The target is an HxlR family transcriptional regulator: MSEHSEHNEEYEVCTEVIGEVLKIVAVKRAVHVIGELHDGPQRFNRLRRNLGNISTQSLTVILRHLEQNGIIQRQVMPTMPVTVEYSLTEQGREFEDVLNVIHDWGASRREHRTSLGKASSLSEK

The starting antibody Fv, with heavy (HC) and light (LC) chains each numbered sequentially: VH: QVQLVQSGAEVKKPGSSVKVSCKASGYSFSSHNMSWVRQAPGQGLEWIGGIRMFLDKTNYNAKFQGRVTITVDKSTTTAYMELSSLRSEDTAVYFCARVFITSSSKSLDVWGQGTTVTVSS VL: DIQMTQSPSSLSASVGDRVTITCKASQSVQKYVAWYQQKPGKAPKFLIYAGSNRASGVPDRFSGSGSGTDFTLTISSLQPEDFATYFCQQTYSAPRTFGQGTKLEIK

Backbone model:
């Protein structure tokens, strides 16, 4: 009972942790924003252009979401006029490595499914 | 054992192109980004550019923009760097290098042996 | 582009000496500096990352420090195998530029 109960609690905590991580990328285009900041800080309008001129409203929502999750940071630059830059935090730079692994798995999976479809098509002949 | 093995030395005429290959083994190729760095004779290291396995996005040093193309073939775990419109000042050793995954550092943890490219008439 | 300026460009030292090499960034790179060792005819060898962390297999005599714009590599007691050229690199943003190098020669 005690050991069995302990395993259930660990399993539930593991599921909640995974769910929290998945929420970070659940916002549309969040992954693309992270990808754009890989090469260093960018200002809002540059990000918007690099993301195919997404709406100001959409980008604002994404940036708040990523900032609230500790993935990006907002920095006010001492320029005239004052400028704001967005950059990956240390966590954000680490999270990009997680995305590389996810992409590697997904690419492999897609390749496998394409091969099965190709083999099925050939056998019909 | 993690290894990056590059193609052999090349001698090229000015105005031509060179494509250097970098075969990776001993690790999950798509989990690490790749950079290319060169070193002219008796000179320091110069970052040419890199490719991010996530989104297959490249970024090049502006010095080489328009003349360099970095690509990967994930099925053969091989990276390529092609440099066009070669000049004598492009004579250098060209390295591929793997980006360190463990931290936010983005440093270059494993290097290929280098490929000597000589541009002469 | 962020410029990395190393000093000195060369130095002579004896086995057992303490050596300090500095690297200055033209703007803040936070902690994101790496150090590499290169011997003639060889590829660079990864030494230090994120300012102060030793790579696997790097002896304790190598240490890195600094943050922002000013970084140092220290070799606390030189060994014969440490005579090489040393490069810093900022890894904060692209282009991920190198310092011009410091050649460490035996006196």
């Amino acid at each position: 009972m005690s050991e069995h109960s302990e395993h259930n609690e660990e399993y539930e905590v593991c599921t909640e942790v995974i769910g929290e991580v998945l929420k970070i990328v659940a916002v549309k285009r969040a992954v693309h924003v992270i990808g754009e900041l890989h090469d260093g800080p960018q200002r809002f309008n540059r990000l918007r252009r690099n993301l195919g001129n997404i709406s100001t409203q959409s980008l604002t929502v994404i940036l708040r979401h990523l900032e609230q999750n500790g993935i990006i940071q907002r920095q006010v630059m001492p320029t005239m006029p004052v400028t704001v830059e967005y950059s990956l935090t240390e966590q954000g730079r680490e999270f990009e490595d997680v995305l590389n692994v996810i992409h590697d798995w997904g690419a492999s999976r897609r390749e496998h499914r394409t091969s099965l479809g190709k083999a099925s098509s050939l056998s019909e002949k | 054992q993690v290894q990056l093995v590059q193609s052999g030395a090349e001698v090229k005429k000015p105005g031509s192109s060179v494509k250097v290959s970098c075969k990776a083994s001993g690790y999950s190729f798509s989990s690490h980004n790749m950079s290319w760095v060169r070193q002219a004779p008796g000179q320091g290291l110069e970052w040419i550019g890199g490719i991010r396995m996530f989104l297959d996005k490249t970024n090049y040093n502006a010095k080489f923009q328009g003349r360099v193309t970095i690509t990967v073939d994930k099925s053969t775990t091989t990276a390529y760097m092609e440099l066009s419109s070669l000049r004598s000042e492009d004579t250098a050793v060209y390295f591929c290098a793997r980006v360190f995954i463990t931290s936010s550092s983005k440093s270059l943890d494993v290097w290929g042996q280098g490929t000597t490219v000589t541009v002469s008439s | 582009d962020i410029q990395m300026t190393q000093s000195p460009s060369s130095l002579s030292a004896s086995v057992g000496d303490r050596v300090t090499i500095t690297c200055k960034a033209s703007q803040s790179v936070q902690k994101y500096v790496a150090w590499y060792q290169q011997k003639p005819g060889k590829a660079p060898k990864f030494l230090i990352y994120a300012g102060s962390n030793r790579a696997s297999g790097v002896p304790d005599r190598f240490s890195g420090s600094g943050s922002g714009t000013d970084f140092t590599l220290t070799i606390s007691s030189l060994q014969p195998e440490d005579f090489a050229t040393y490069f810093c690199q900022q890894t904060y943003s692209a282009p991920r530029t190198f310092g011009q190098g410091t050649k460490l020669e035996i006196k």

Nothing here is measured; every structure and outcome is a computed prediction.

With valine in place of HC Phe54 and isoleucine in place of HC Ser104, does the binder attach better than before?

Result: No, it is predicted to attach less well, so the starting design remains the parent sequence. There, HC Phe54 rests against target Val31 and His103, while HC Ser104 makes a backbone hydrogen bond to target Arg93. The edited design has no reliable placement, and neither edit can be blamed alone.

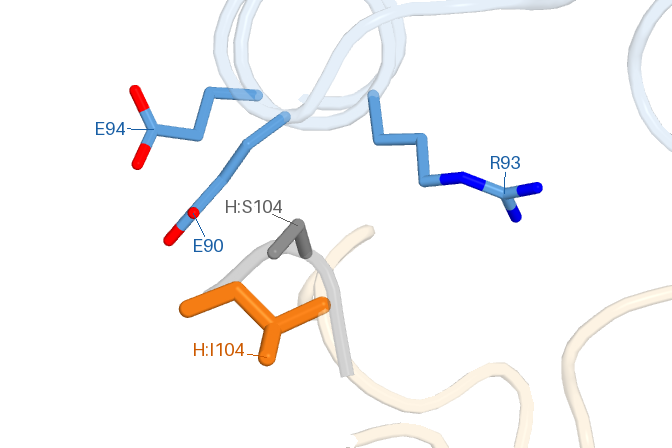
Isoleucine in place of HC Ser104, with the old side chain gray, the new one orange, and target Glu90, Arg93 and Glu94 blue. The close-ups each come from a single predicted structure, whose polar contacts are dashed; the text goes by what most predictions agree on, which may be fewer bonds.

Could histidine in place of HC Lys57, with glutamate in place of LC Gln30, weaken the interaction?

Result: Yes, weaker binding is predicted. In the parent sequence, which stays, HC Lys57 forms a salt bridge with target Glu36, and LC Gln30 only grazes target Gln73. The new contacts are uncertain, but a shorter, mostly uncharged histidine probably cannot maintain the bridge.

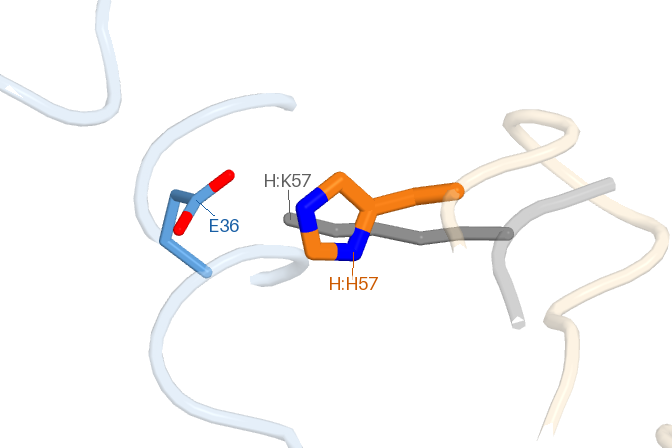
Histidine in place of HC Lys57, with target Glu36.

Choose one label for proline in place of HC Ser104 with leucine in place of HC Ser105: beneficial, detrimental or neutral?

Result: Detrimental, by prediction, and both edits are dropped. Both serines meet target Arg93, HC Ser105 only marginally. No dependable complex emerges, though rigid proline or bulky leucine may distort the loop that hydrogen-bonds to this arginine.

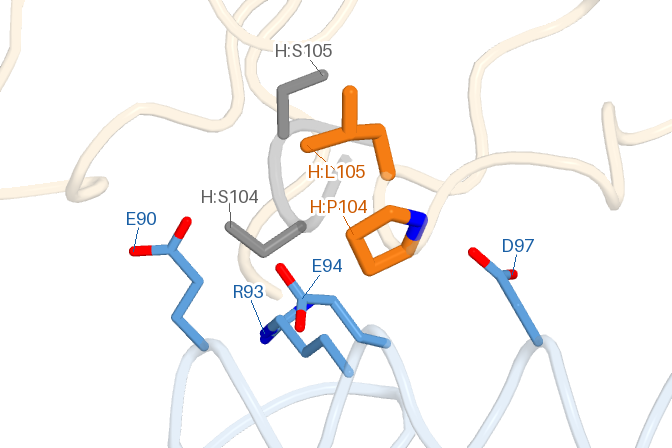
Proline and leucine in place of HC Ser104 and Ser105, with target Glu90, Arg93, Glu94 and Asp97.

Would asparagine in place of both HC Ser30 and LC Ala94 give a better binder?

Result: No, a roughly equivalent one is expected, and the parent sequence stands. HC Asn30 hydrogen-bonds to target Asp104, which serine hardly reaches. LC Asn94 keeps alanine's contacts with target Asp39 and adds a hydrogen bond, but LC Arg96 loses its salt bridge to that aspartate. The gains and loss may cancel.

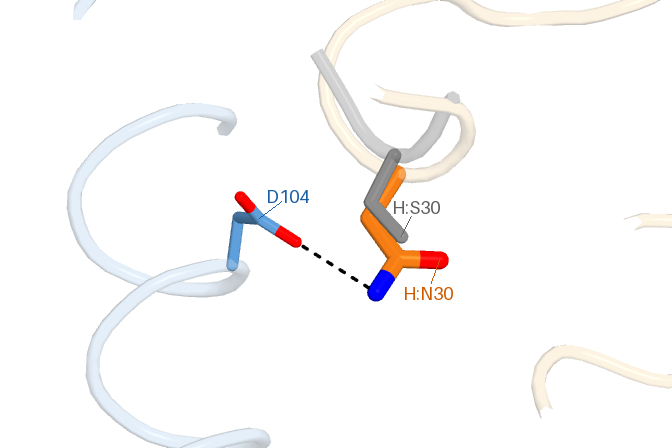
Asparagine in place of HC Ser30, with target Asp104.

Does proline in place of LC Tyr92 leave binding intact?

Result: No, it impairs predicted binding and is discarded. LC Tyr92 lies against target Pro41, and its backbone hydrogen-bonds to target Arg93. Proline removes the aromatic ring and constrains the backbone, so it could disturb both contacts, although the modelled complex is too uncertain to confirm this.

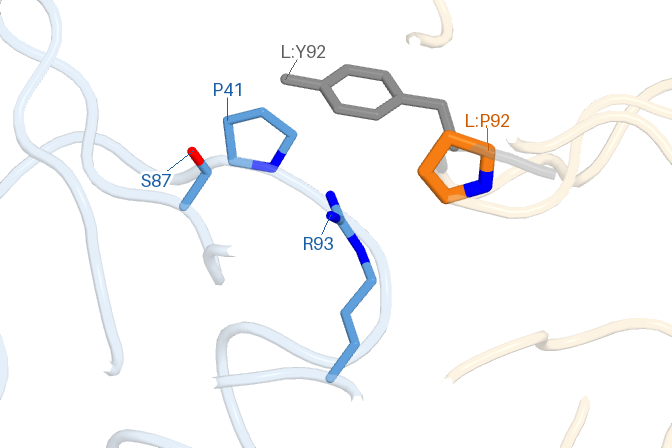
Proline in place of LC Tyr92, with target Pro41, Ser87 and Arg93.

Is the design with aspartate in place of HC Asn59 predicted to improve on the parent sequence?

Result: No, it is a predicted step backward, so asparagine stays. HC Asn59 touches and hydrogen-bonds to target Asp39. Aspartate has a similar shape but trades a hydrogen-bond donor for a negative charge. Repulsion is a plausible explanation, though the design cannot be placed reliably.

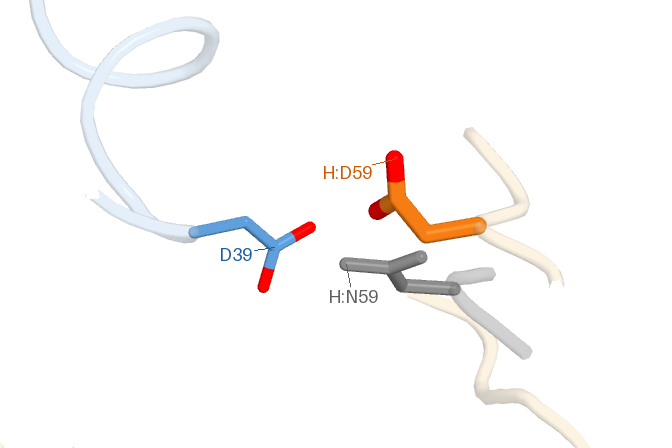
Aspartate in place of HC Asn59, with target Asp39.

With aspartate in place of HC Phe54 and asparagine in place of HC Ser104, does the binder attach better?

Result: No, it is expected to attach less well, and neither edit is kept. Its position on the target is unresolved. A small charged residue probably substitutes poorly for the ring against target Val31 and His103, while asparagine may disturb the loop beside target Arg93.

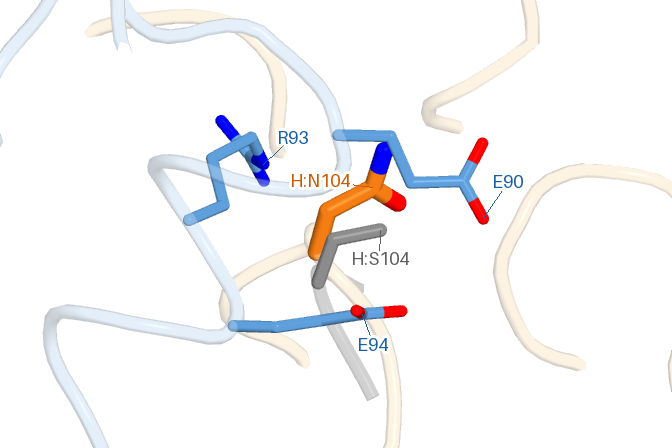
Asparagine in place of HC Ser104, overlaid on the parent sequence's pose, with target Glu90, Arg93 and Glu94.

Could tyrosine in place of HC Phe54 weaken the interaction?

Result: Unlikely; it is predicted to strengthen it, and this design becomes the parent sequence. Tyrosine keeps the contacts with target Val31 and His103 and also reaches Glu96, Leu99 and Asn100. It hydrogen-bonds to target Glu96 through its side chain and to Asn100 through its backbone. A ring with a hydroxyl appears to suit this partly nonpolar, partly acidic patch. Elsewhere, HC Leu55 meets target Val31 and HC Lys74 engages target His103, while LC Arg96 loses its salt bridge to target Asp39.

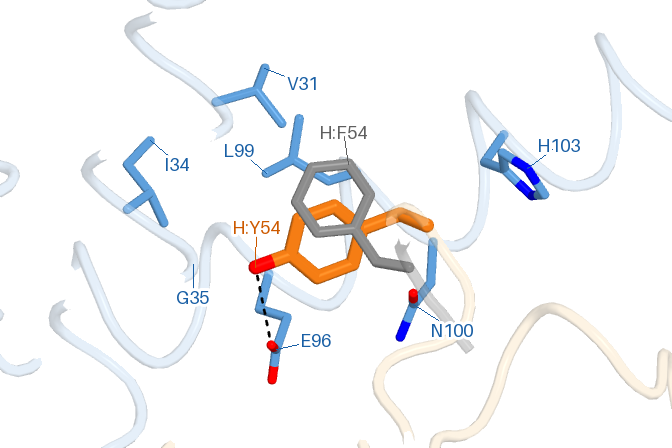
Tyrosine in place of HC Phe54, with target residues including Val31, Glu96, Leu99, Asn100 and His103.

Choose one label for threonine in place of HC Ser30 with arginine in place of LC Ser93: beneficial, detrimental or neutral?

Result: Strongly detrimental, by prediction, so both serines stay. HC Ser30 now sits against target Asp104, and LC Ser93 skims target Asp39 and Gly40. The design yields no trustworthy arrangement, and these modest contacts do not explain so large a decline.

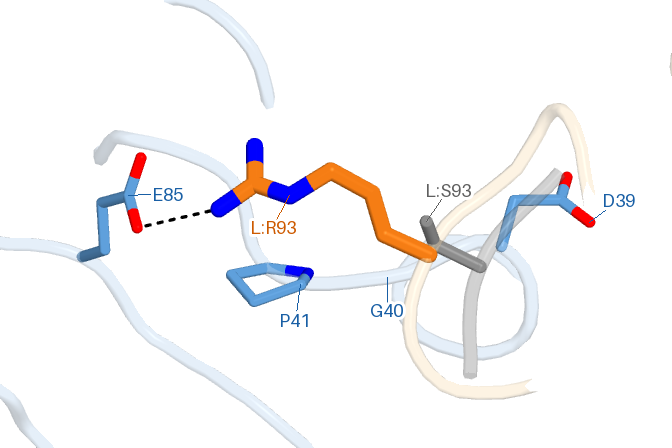
Arginine in place of LC Ser93, with target Asp39, Gly40, Pro41 and Glu85.

Would glutamate in place of LC Tyr32, with lysine in place of LC Thr91, give a better binder?

Result: No, a far worse one is predicted, and the parent sequence is retained. Both original residues hold target Arg93, tyrosine by packing and threonine by a backbone hydrogen bond. The new geometry is uncertain, but losing the ring or bringing a positive lysine near the arginine could be costly.

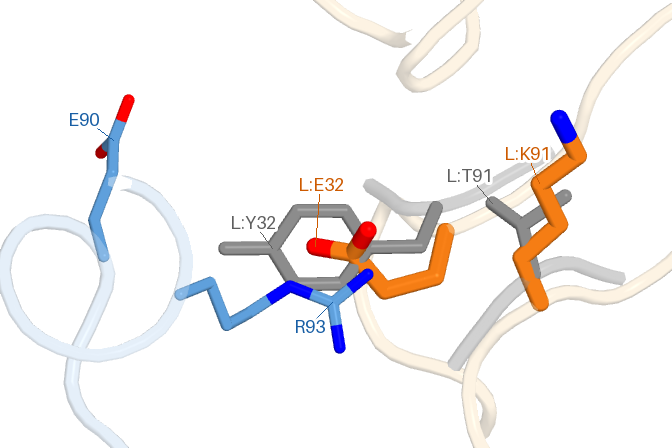
Glutamate and lysine in place of LC Tyr32 and Thr91, overlaid on the parent sequence's pose, with target Glu90 and Arg93.

Does leucine in place of HC Arg52, with tyrosine in place of HC Lys106, leave binding intact?

Result: Yes, and predicted binding improves greatly, so both edits enter the parent sequence. HC Leu52 fits against target Gly35 and His38, giving up arginine's hydrogen bond to the Gly35 backbone and salt bridge to target Asp39. HC Tyr106 lies against target His38 and Arg93, as lysine does. It exchanges a salt bridge with target Glu96 and a bond to the Arg93 backbone for hydrogen bonds to His38 and Glu96. Elsewhere, HC Leu55 reaches target His32, and LC Tyr92 loses its bond to target Arg93. Uncharged packing around target His38 may explain the gain, but the credit cannot be divided.

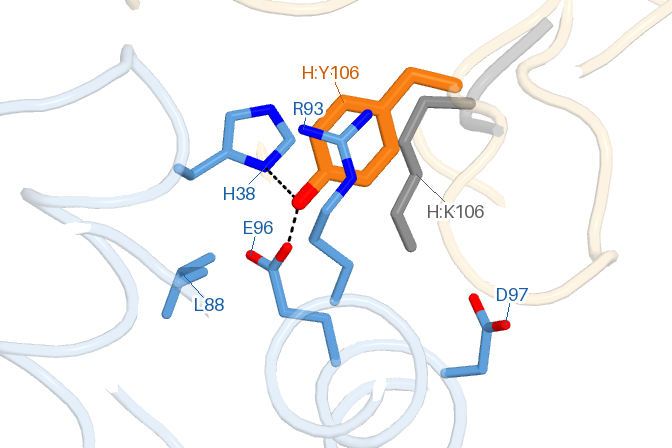
Tyrosine in place of HC Lys106, with target His38, Leu88, Arg93, Glu96 and Asp97.

Is the design with lysine in place of HC Ile101 and phenylalanine in place of LC Arg96 predicted to improve on the parent sequence?

Result: Yes, it is a predicted improvement and is carried forward. LC Arg96 hydrogen-bonds to the backbone of target His38 but sits near the positive target Arg93. Phenylalanine only brushes that histidine, and HC Lys101 touches target Asp97 less than isoleucine does. Since direct contact shrinks, relief of charge repulsion is a plausible cause, though neither edit is tested alone.

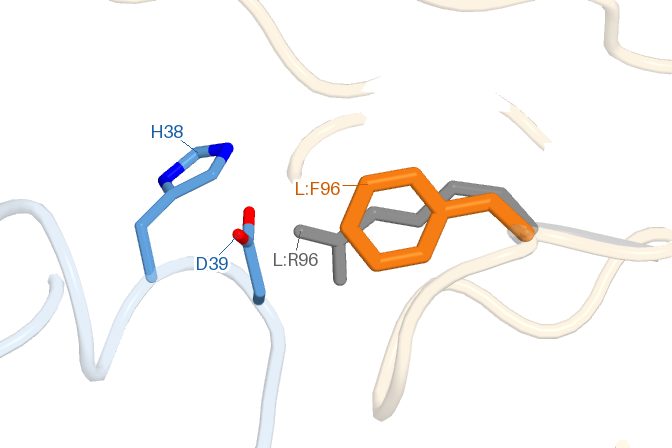
Phenylalanine in place of LC Arg96, with target His38 and Asp39.

With glycine in place of both HC Thr102 and HC Ser104, does the binder attach better?

Result: Yes, it is predicted to attach better, making this the parent sequence. HC Gly102, like threonine, scarcely meets target Asp97. HC Gly104 keeps the backbone hydrogen bond to target Arg93 but sheds serine's packing against Arg93 and Glu94. Meanwhile HC Asn33 regains a hydrogen bond to target Asn100, lost in the previous design, and LC Phe96 settles against target His38. A more flexible loop may let these other residues seat better.

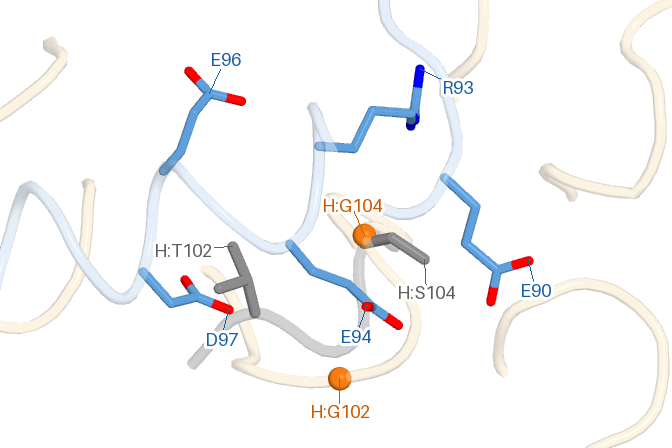
Glycine in place of HC Thr102 and Ser104, with target Glu90, Arg93, Glu94, Glu96 and Asp97.

Could tyrosine in place of HC His32 weaken the interaction?

Result: Unlikely; predicted binding stays similar, and the edit is not adopted. Either ring makes only glancing contact with target Asn100, which suggests a peripheral position. HC Ser31 gains contact with target Asp104 without evident benefit.

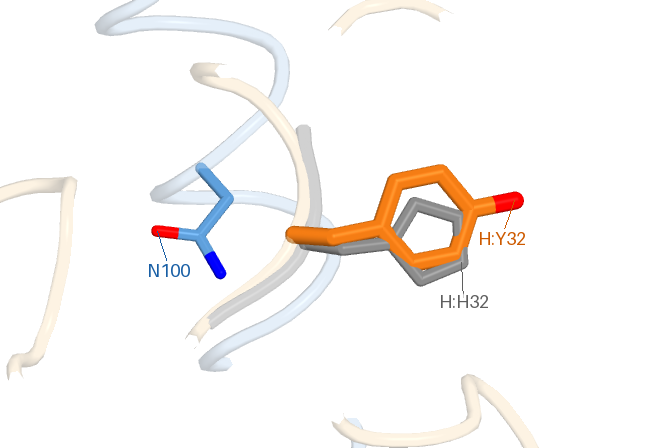
Tyrosine in place of HC His32, with target Asn100.

Choose one label for glycine in place of HC Ser105 with arginine in place of HC Tyr106: beneficial, detrimental or neutral?

Result: Detrimental, by prediction, so the parent sequence stands. The faint contact at HC position 105 shifts from target Arg93 to His38. HC Arg106 still hydrogen-bonds to target His38 and forms a salt bridge with target Glu96, but puts positive charge beside Arg93. HC Gly104 loses its bond to that target arginine, and LC Phe96 its packing against target His38. Repulsion and these losses may outweigh contacts gained elsewhere, though the glycine edit could also contribute.

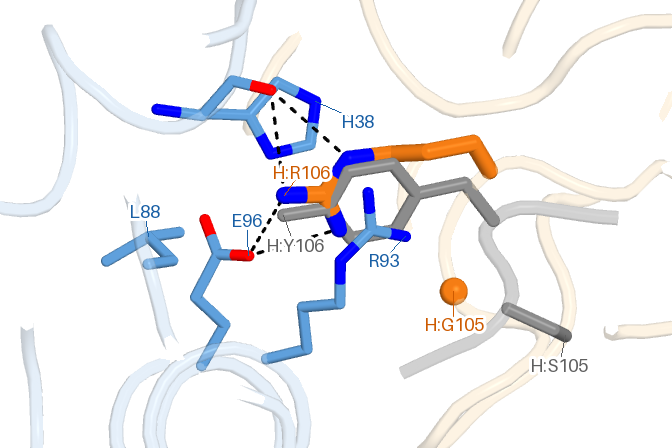
Glycine and arginine in place of HC Ser105 and Tyr106, with target His38, Leu88, Arg93 and Glu96.

The best design overall carries HC Leu52, Tyr54, Lys101, Gly102, Gly104 and Tyr106, plus LC Phe96. It has a confidently modelled interface and is predicted to bind far better than the start.

Its sequence: VH: QVQLVQSGAEVKKPGSSVKVSCKASGYSFSSHNMSWVRQAPGQGLEWIGGILMYLDKTNYNAKFQGRVTITVDKSTTTAYMELSSLRSEDTAVYFCARVFKGSGSYSLDVWGQGTTVTVSS VL: DIQMTQSPSSLSASVGDRVTITCKASQSVQKYVAWYQQKPGKAPKFLIYAGSNRASGVPDRFSGSGSGTDFTLTISSLQPEDFATYFCQQTYSAPFTFGQGTKLEIK

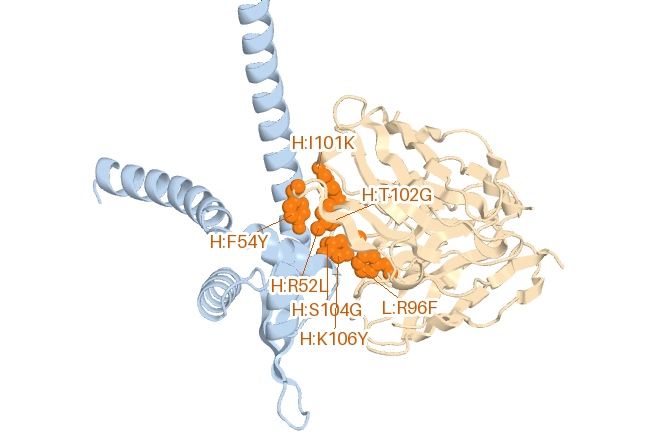
The whole final complex, with the target pale blue, the binder pale orange, and side chains that differ from the start as orange spheres.

Against this target, the predictions favor uncharged packing around its His38 and Arg93, supplied by leucine at HC 52, tyrosine at HC 106 and LC 32, and phenylalanine at LC 96. The backbones of HC Gly104 and LC Thr91 hold target Arg93, while LC Tyr92 covers target Pro41. Tyrosine at HC 54, the only gain traced to a single edit, combines broad packing with a hydrogen bond to target Glu96.

The predictions also favor complementary partners for the target's other acidic residues: HC Lys57 for Glu36 and Asp39, HC Asn59 for Asp39, HC Ser28 for Asp104, and LC Lys31 for Glu90. They disfavor aspartate at HC 59 and proline at LC 92. Paired edits suggest, less firmly, avoiding positive charge beside target Arg93, loss of the rings at HC 54 and LC 32, and larger or more rigid residues at HC 104.